Mutating a minibinder against a bacterial decarboxylase

The target was bacterial 2-oxo-4-hydroxy-4-carboxy-5-ureidoimidazoline decarboxylase.

Target sequence: MQTMTAPMIAPLRLEDVNALSERAFVELLGEVFEHSPWVASRAFAARPFADISALHTAMVHEMQRANQAEKLALLCAHPELAGKAAQRGELTSASTQEQSRAGLNALNPQEMQRITDLNTAYRARHGFPFIVCVGQHTKDSIFSVFAQRVANAPAQEQVEALSQVTAIALLRLNKLISH

Starting binder sequence: MEVIMTKEQFEKLIVLPGKMFYEAPYMSEEEIFKIFKKAFPEFSDEEILALTKEYKKGIKKHYQ

Co-folded model of the target and the binder:
């Protein structure tokens, strides 16, 4: 039985992530795709990863090749933008921080009503919550893209929503692992 | 001070970054110490303090 020096963990080194057992790898990365640890589980076989981009690519590949039920479950696991869970403080710390940076924690009553109506219309049409990587948006651009995406054809919107999920995953990986 | 550990302890320490580490910039050293001591009751207080201080240094650097 070998002993080892404690790792650097803020941020993690990719070499230490590559050396993890499957169980620890999935425990660490299983929430990179919201409540969908099967993504990390299936990506484990592609280790070692040369950089964060390679790790991300491997995870996205496993998500994209998953069956429709798995993709839908991944989409449905996401919280609504400025929804009831956000209003009650029930989001994860990552989701809370993401929405706060976009100014979604300080909507006026008219903005709150509008986002409520958009969330309702979006879910009714597409069957999953609206998902956007908020780091690339202002509050105004979020309202604009939200309204546009409500109107998308359902199949087109699923492709777009999964694209946003991959962008969120990269942001989460970059927070966990040093470049 | 270097903290020496088994592979199991090593992995346990690595997987702590989840929810705790997203909140860690807002946590005091004492709060982090308590979390590490709970996770590794087998380590001495001196070892836990060393882990805590290295973690706080890294969080301060990375989160900015």
């Amino acid at each position: 039985m070998q002993t080892m020096t404690a790792p650097m963990i803020a941020p993690l080194r990719l070499e230490d992530v590559n050396a993890l057992s499957e169980r620890a790898f999935v425990e660490l990365l299983g929430e990179v795709f919201e409540h969908s640890p099967w993504v990390a589980s299936r990506a484990f076989a592609a280790r070692p990863f040369a950089d964060i981009s390679a790790l991300h690519t491997a995870m996205v590949h496993e998500m994209q090749r998953a069956n429709q039920a798995e993709k839908l479950a991944l989409l449905c696991a996401h919280p609504e933008l400025a929804g009831k869970a956000a209003q009650r403080g029930e989001l994860t710390s990552a989701s809370t921080q993401e929405q706060s940076r976009a100014g979604l924690n300080a909507l006026n009553p008219q903005e709150m009503q509008r986002i409520t109506d958009l969330n309702t219309a979006y879910r009714a049409r597409h069957g999953f919550p609206f998902i956007v990587c908020v780091g690339q948006h202002t509050k105004d651009s979020i309202f604009s893209v939200f309204a546009q995406r409500v109107a998308n054809a359902p199949a087109q919107e699923q492709v777009e929503a999964l694209s946003q999920v991959t962008a969120i995953a990269l942001l989460r990986l970059n927070k966990l692992i040093s470049h | 001070m270097e903290v020496i550990m088994t592979k199991e302890q090593f992995e346990k320490l690595i997987v702590l970054p989840g929810k705790m580490f997203y909140e860690a910039p807002y946590m005091s050293e004492e709060e982090i110490f308590k979390i590490f001591k709970k996770a590794f009751p087998e380590f001495s207080d001196e070892e836990i303090l060393a882990l805590t201080k290295e973690y706080k240094k890294g969080i301060k650097k990375h989160y900015q």

All structures and binding outcomes here were predicted by computer, and none was measured.

Variant 1 carried E11→R, in the binder's first helix, and was predicted to diminish binding sharply. The glutamate had rested against target L20 and A24 and formed hydrogen bonds with target S21, including its backbone. With arginine, the binder could not be placed reliably on the target. A longer, positive side chain that donates hydrogen bonds was probably a poor substitute for an acceptor here. The starting sequence remained the working design.

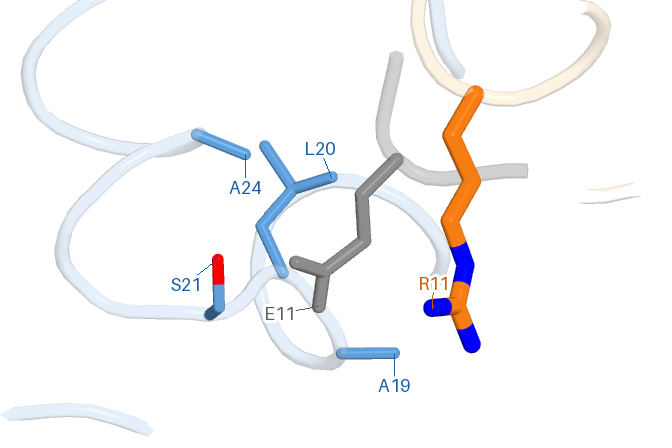
E11→R is shown with the old side chain in gray, the new one in orange, and target A19, L20, S21 and A24 in blue. Here and below, any dashes link polar atoms that lie close in one sampled model; the description keeps to bonds found in a majority of the models.

Variant 2, E11→Y, also greatly diminished predicted binding. No dependable bound structure emerged, so the tyrosine's contacts could not be read. Its bulky, neutral ring may have been unable to reproduce the carboxylate's hydrogen bonds to target S21, and the mutation was dropped.

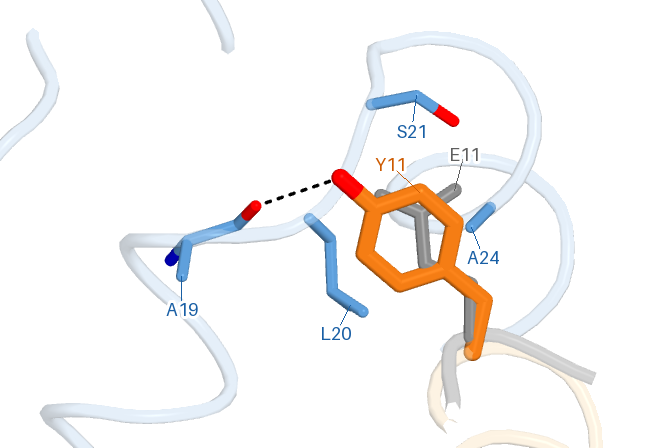
E11→Y is shown beside target A19, L20, S21 and A24.

Variant 3 placed H62→S in the third helix and left predicted binding about the same. The histidine had leaned on target P11 and hydrogen-bonded to the backbone of target K175, whereas serine only grazed target A10 and P11. Elsewhere, binder I14 reached target L28, and binder E23 stopped packing against target S93. The histidine's contacts seemed dispensable or readily offset, but with no gain to keep, H62 stayed.

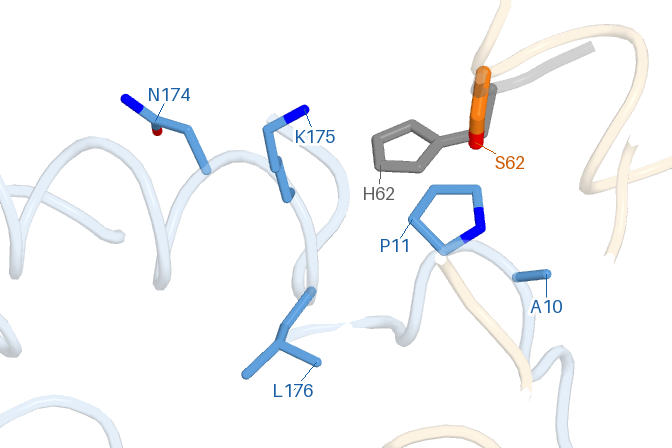
H62→S is shown near target A10, P11, N174, K175 and L176.

Variant 4 combined T6→G + Y55→L, in the N-terminal loop and third helix, and was predicted to diminish binding. Binder Y55 had covered target I9 and A10, which the smaller leucine hardly reached. Position 6 had little contact before or after, but nearby binder V3 lost its backbone hydrogen bond to target A6, and binder E2 and K7 came away from target T5 and M4. New contacts from binder M1 and E54 did not compensate. Glycine may have loosened the loop, or the missing ring may have mattered more. Neither mutation was kept.

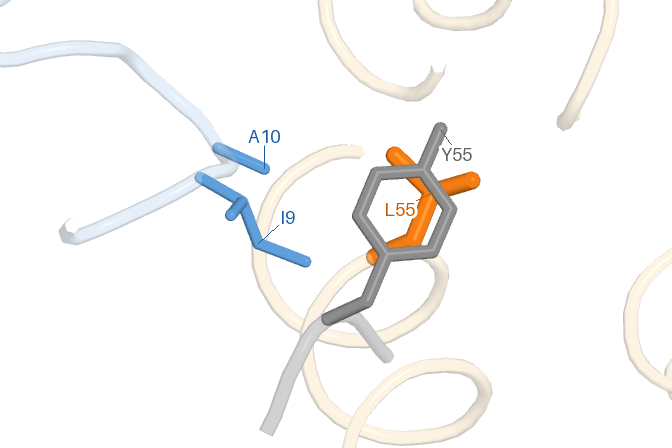
Y55→L is shown next to target I9 and A10.

In variant 5, V15→H in the first helix was predicted to diminish binding severely. Valine had fitted against target A24, E27 and L28, and the histidine variant yielded no trustworthy complex. This patch probably suited a compact, nonpolar side chain better than a larger, polar ring. Valine was retained.

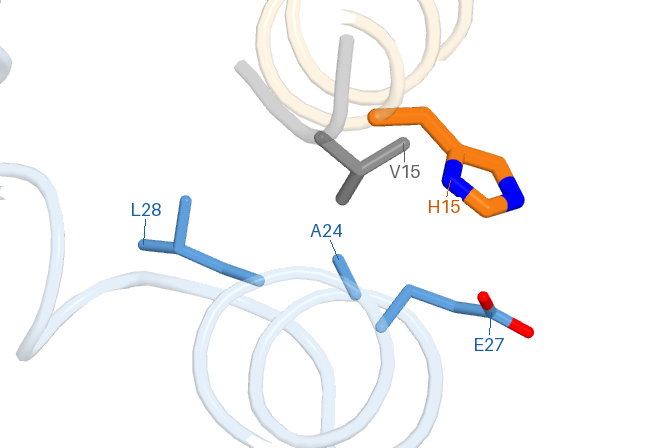
V15→H is shown with target A24, E27 and L28.

Variant 6, Y22→R, further along the same helix, made little difference to predicted binding. Tyrosine had spanned target S93, A94 and K175, while arginine touched only S93. Neighbouring binder E23 also lost its hydrogen bond and packing with that serine. This edge of the interface appeared to tolerate some loss of contact, and the working design was left alone.

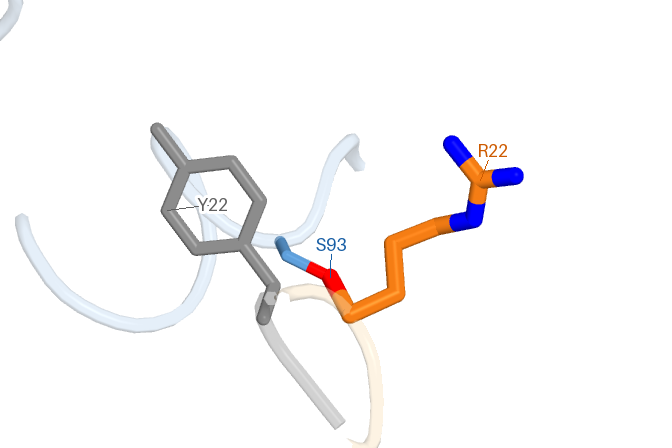
Y22→R is shown at target S93, with the old binder overlaid on the new pose.

Variant 7 introduced K7→W at the start of the first helix and was predicted to boost binding. Lysine had lain against target M4 and hydrogen-bonded to the backbone of target A19. Tryptophan gave up that bond but packed against both residues, while binder I4 and L13 gained contacts with target M4 and A6. Binder I14 and V15 lost contact with target D16 and L28, and binder E23 lost its hydrogen bond to target S93. A broad ring against the nonpolar methionine and alanine plausibly outweighed these losses. This became the working design.

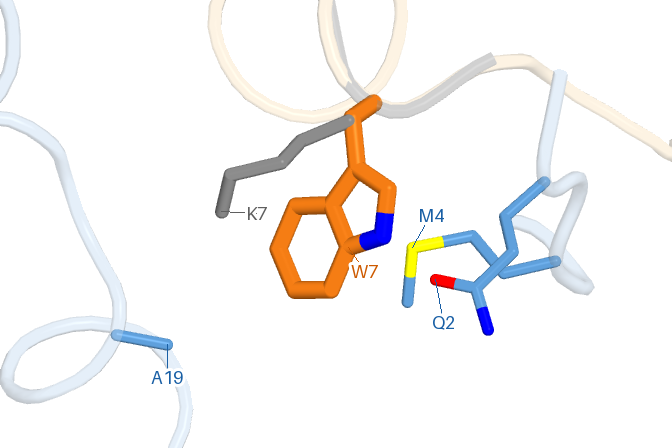
K7→W is shown alongside target Q2, M4 and A19.

Variant 8 added E11→D, which boosted predicted binding further. Aspartate, shorter by one methylene, preserved the hydrogen bonds to target S21 and the contact with target A24 but no longer lay against target L20. Binder F10 now reached target A19 and L20, and binder E23 regained its hydrogen bond to target S93, although some packing was lost elsewhere. Together with the arginine and tyrosine results, this suggested that the site favored a carboxylate, and that a shorter one let the adjacent phenylalanine settle in. The working design now held W7 and D11.

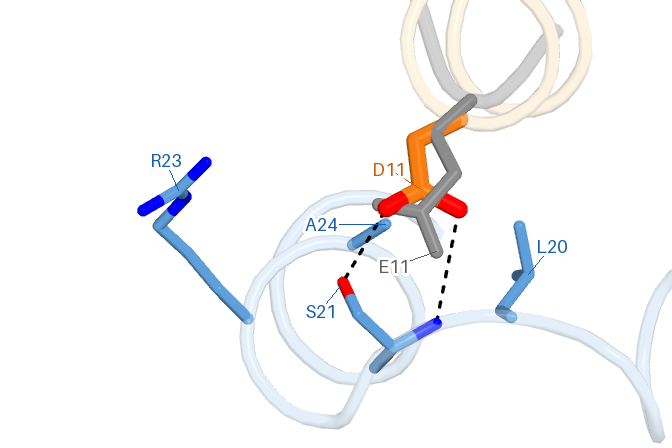
E11→D is shown beside target L20, S21, R23 and A24.

For variant 9, D11→E + H62→A, the prediction was greatly diminished binding. Glutamate kept the hydrogen bonds to target S21 and returned to target L20, while binder F10 lost target A19 and L20. Alanine only brushed target P11, where histidine had packed. The changes around F10 fitted the idea that glutamate competed with it for space, though the alanine's share of the loss could not be separated. Both mutations were discarded.

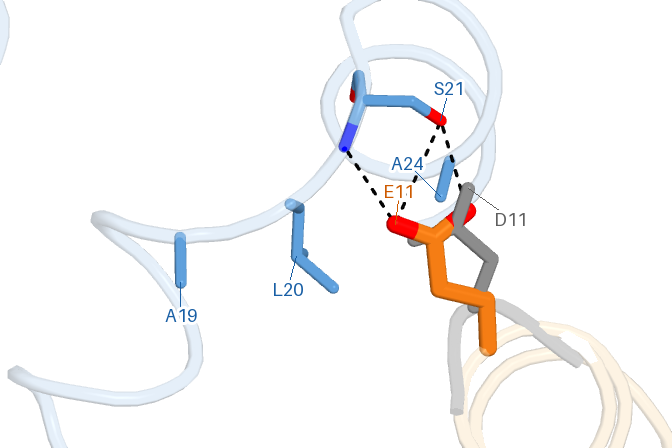
D11→E is shown with target A19, L20, S21 and A24.

Variant 10 paired P17→F + H62→A and was predicted to diminish binding. In the first helix, binder P17 had touched target I9 and L12, but phenylalanine met only L12. Binder L13 and F36 also lost target I9, so the large ring may have disturbed the nonpolar cluster around that residue. Alanine at binder position 62 maintained contact with target P11 this time, although a cost from it could not be excluded. The pair was not carried forward.

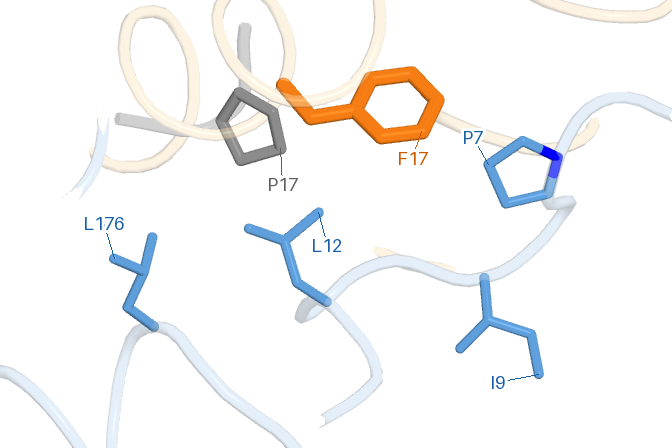
P17→F is shown among target P7, I9, L12 and L176.

Variant 11, F10→K in the first helix, was predicted to diminish binding drastically. The phenylalanine had nestled among target M4, P7, D16, A19 and L20, and with lysine no reliable binding arrangement was found. A flexible, charged side chain presumably could not replace the ring in this mostly hydrophobic site, even with acidic D16 nearby. Binder F10 stayed.

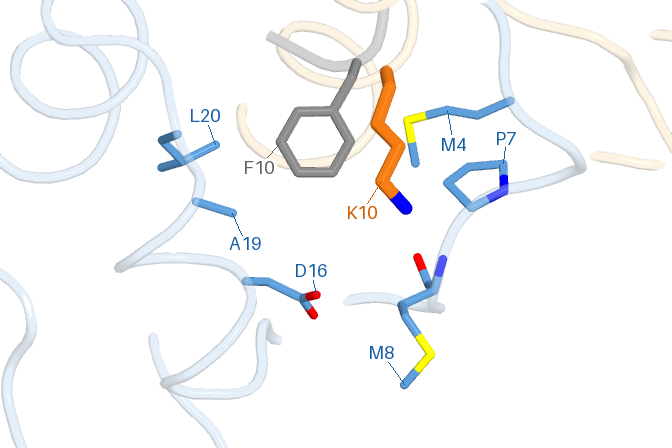
F10→K is shown with target M4, P7, M8, D16, A19 and L20.

With W7→K + E46→K, variant 12 strongly diminished predicted binding. Lysine at position 7 touched target M4, as tryptophan had, and restored the hydrogen bond to the backbone of target A19. However, binder I4, F10 and L13 lost target T5, L20 and A6, respectively. Position 46, in the third helix, had no lasting target contact in either form. Given variant 7, removing tryptophan was the likelier cause, but the charge reversal may have contributed indirectly. The working design was unchanged.

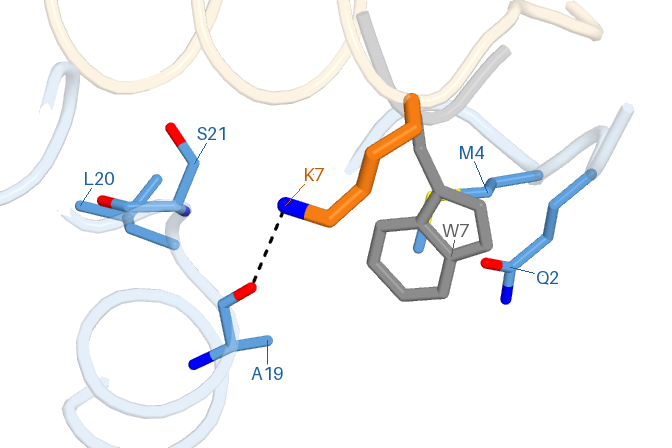
W7→K is shown near target Q2, M4, A19, L20 and S21.

Variant 13 carried P17→F + Y22→H and was predicted to diminish binding by a wide margin. Phenylalanine again kept target L12 and lost target I9, as binder L13 also came off I9. Binder Y22 had contacted target S93, A94, Q97 and K175, whereas histidine held no steady contact, and binder K19 slipped away from target E27. Since arginine had been tolerated at position 22, the absence of tyrosine alone was an incomplete explanation. Weakening two patches at once may have been the problem, and both mutations were set aside.

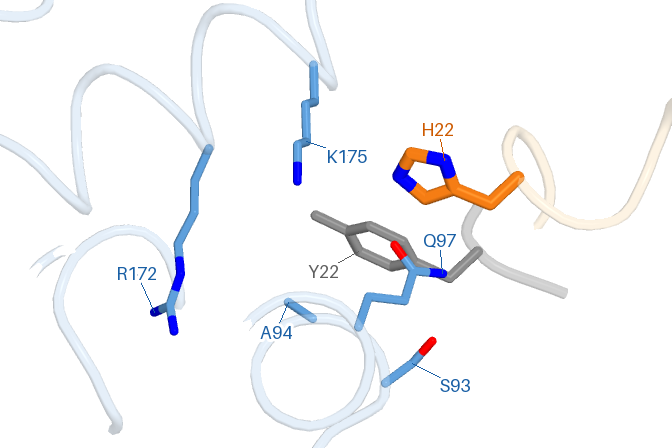
Y22→H is shown with target S93, A94, Q97, R172 and K175.

Variant 14, P17→S + Y63→W, was predicted to boost binding. Near the end of the third helix, binder Y63 had rested on target A10 and P11 and hydrogen-bonded to the backbone of target K175. Tryptophan instead lay against target Q97 and K175, while binder H62 picked up a hydrogen bond to the K175 backbone and binder F21 gained target L176. Serine only skimmed target I9 and L12, where proline had packed. The contacts pointed to a better fit around K175, but neither mutation was tested alone. Both entered the working design.

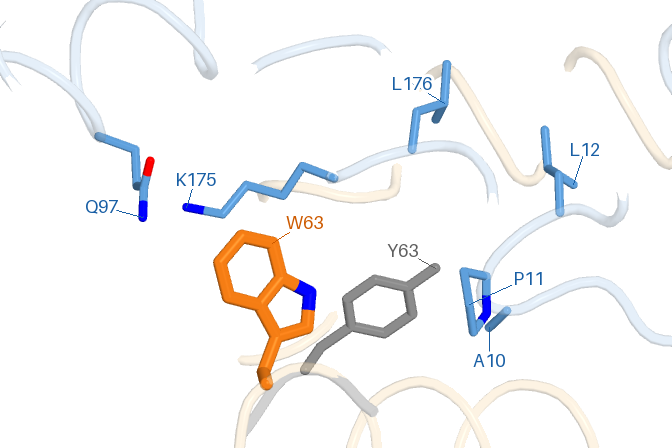
Y63→W is shown with target A10, P11, L12, Q97, K175 and L176.

Variant 15 made I14→V + S17→A in the first helix, and predicted binding was essentially unchanged. The shorter valine kept target L12 and L20 but lost target P7, while alanine made firmer contact with target I9 than serine had. These changes may have cancelled, or each may have mattered little. Neither was adopted.

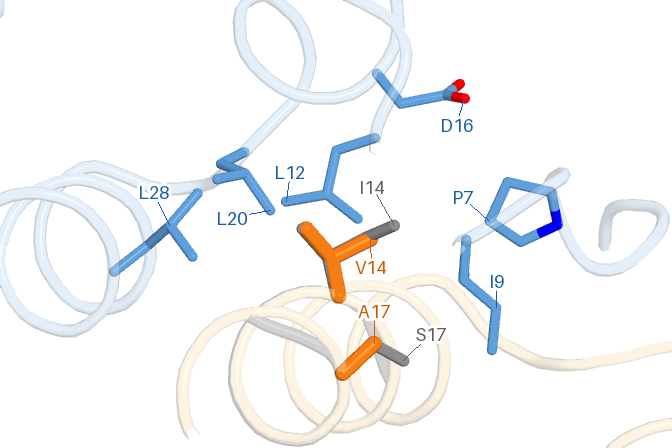
I14→V + S17→A is shown among target P7, I9, L12, D16, L20 and L28.

The best design overall was variant 14, which differed from the start by K7→W + E11→D + P17→S + Y63→W. Together these mutations were predicted to boost binding greatly, and the interface was modelled with confidence.

Final binder sequence: MEVIMTWEQFDKLIVLSGKMFYEAPYMSEEEIFKIFKKAFPEFSDEEILALTKEYKKGIKKHWQ

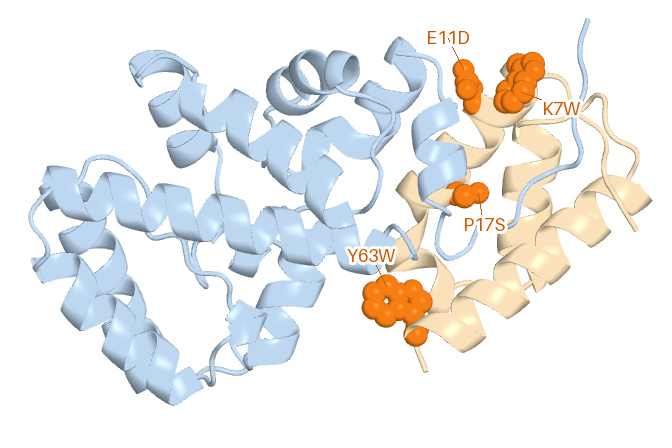
The whole final complex is shown with the target in pale blue, the binder in pale orange, and the side chains that differ from the start as orange spheres.

The predictions favored a binder that paired the backbone of its V3 and M5 with target A6 and M4, then laid a largely hydrophobic first helix across the adjoining surface. The clearest preferences were tryptophan at binder position 7 against target M4, phenylalanine at 10 between target M4, P7 and L20, a short carboxylate at 11 for target S21, and compact valine at 15 against target A24 and E27. Aliphatic side chains at 13 and 14 covered target P7, I9, L12 and L20. Support for a small residue at 17, tyrosine at 55 and tryptophan at 63 came only from paired mutations, while positions 22 and 62 each tolerated a polar replacement. The predictions argued against arginine or tyrosine at 11, lysine at 10 and histidine at 15 and, less certainly, against phenylalanine at 17, histidine at 22 and glycine at 6.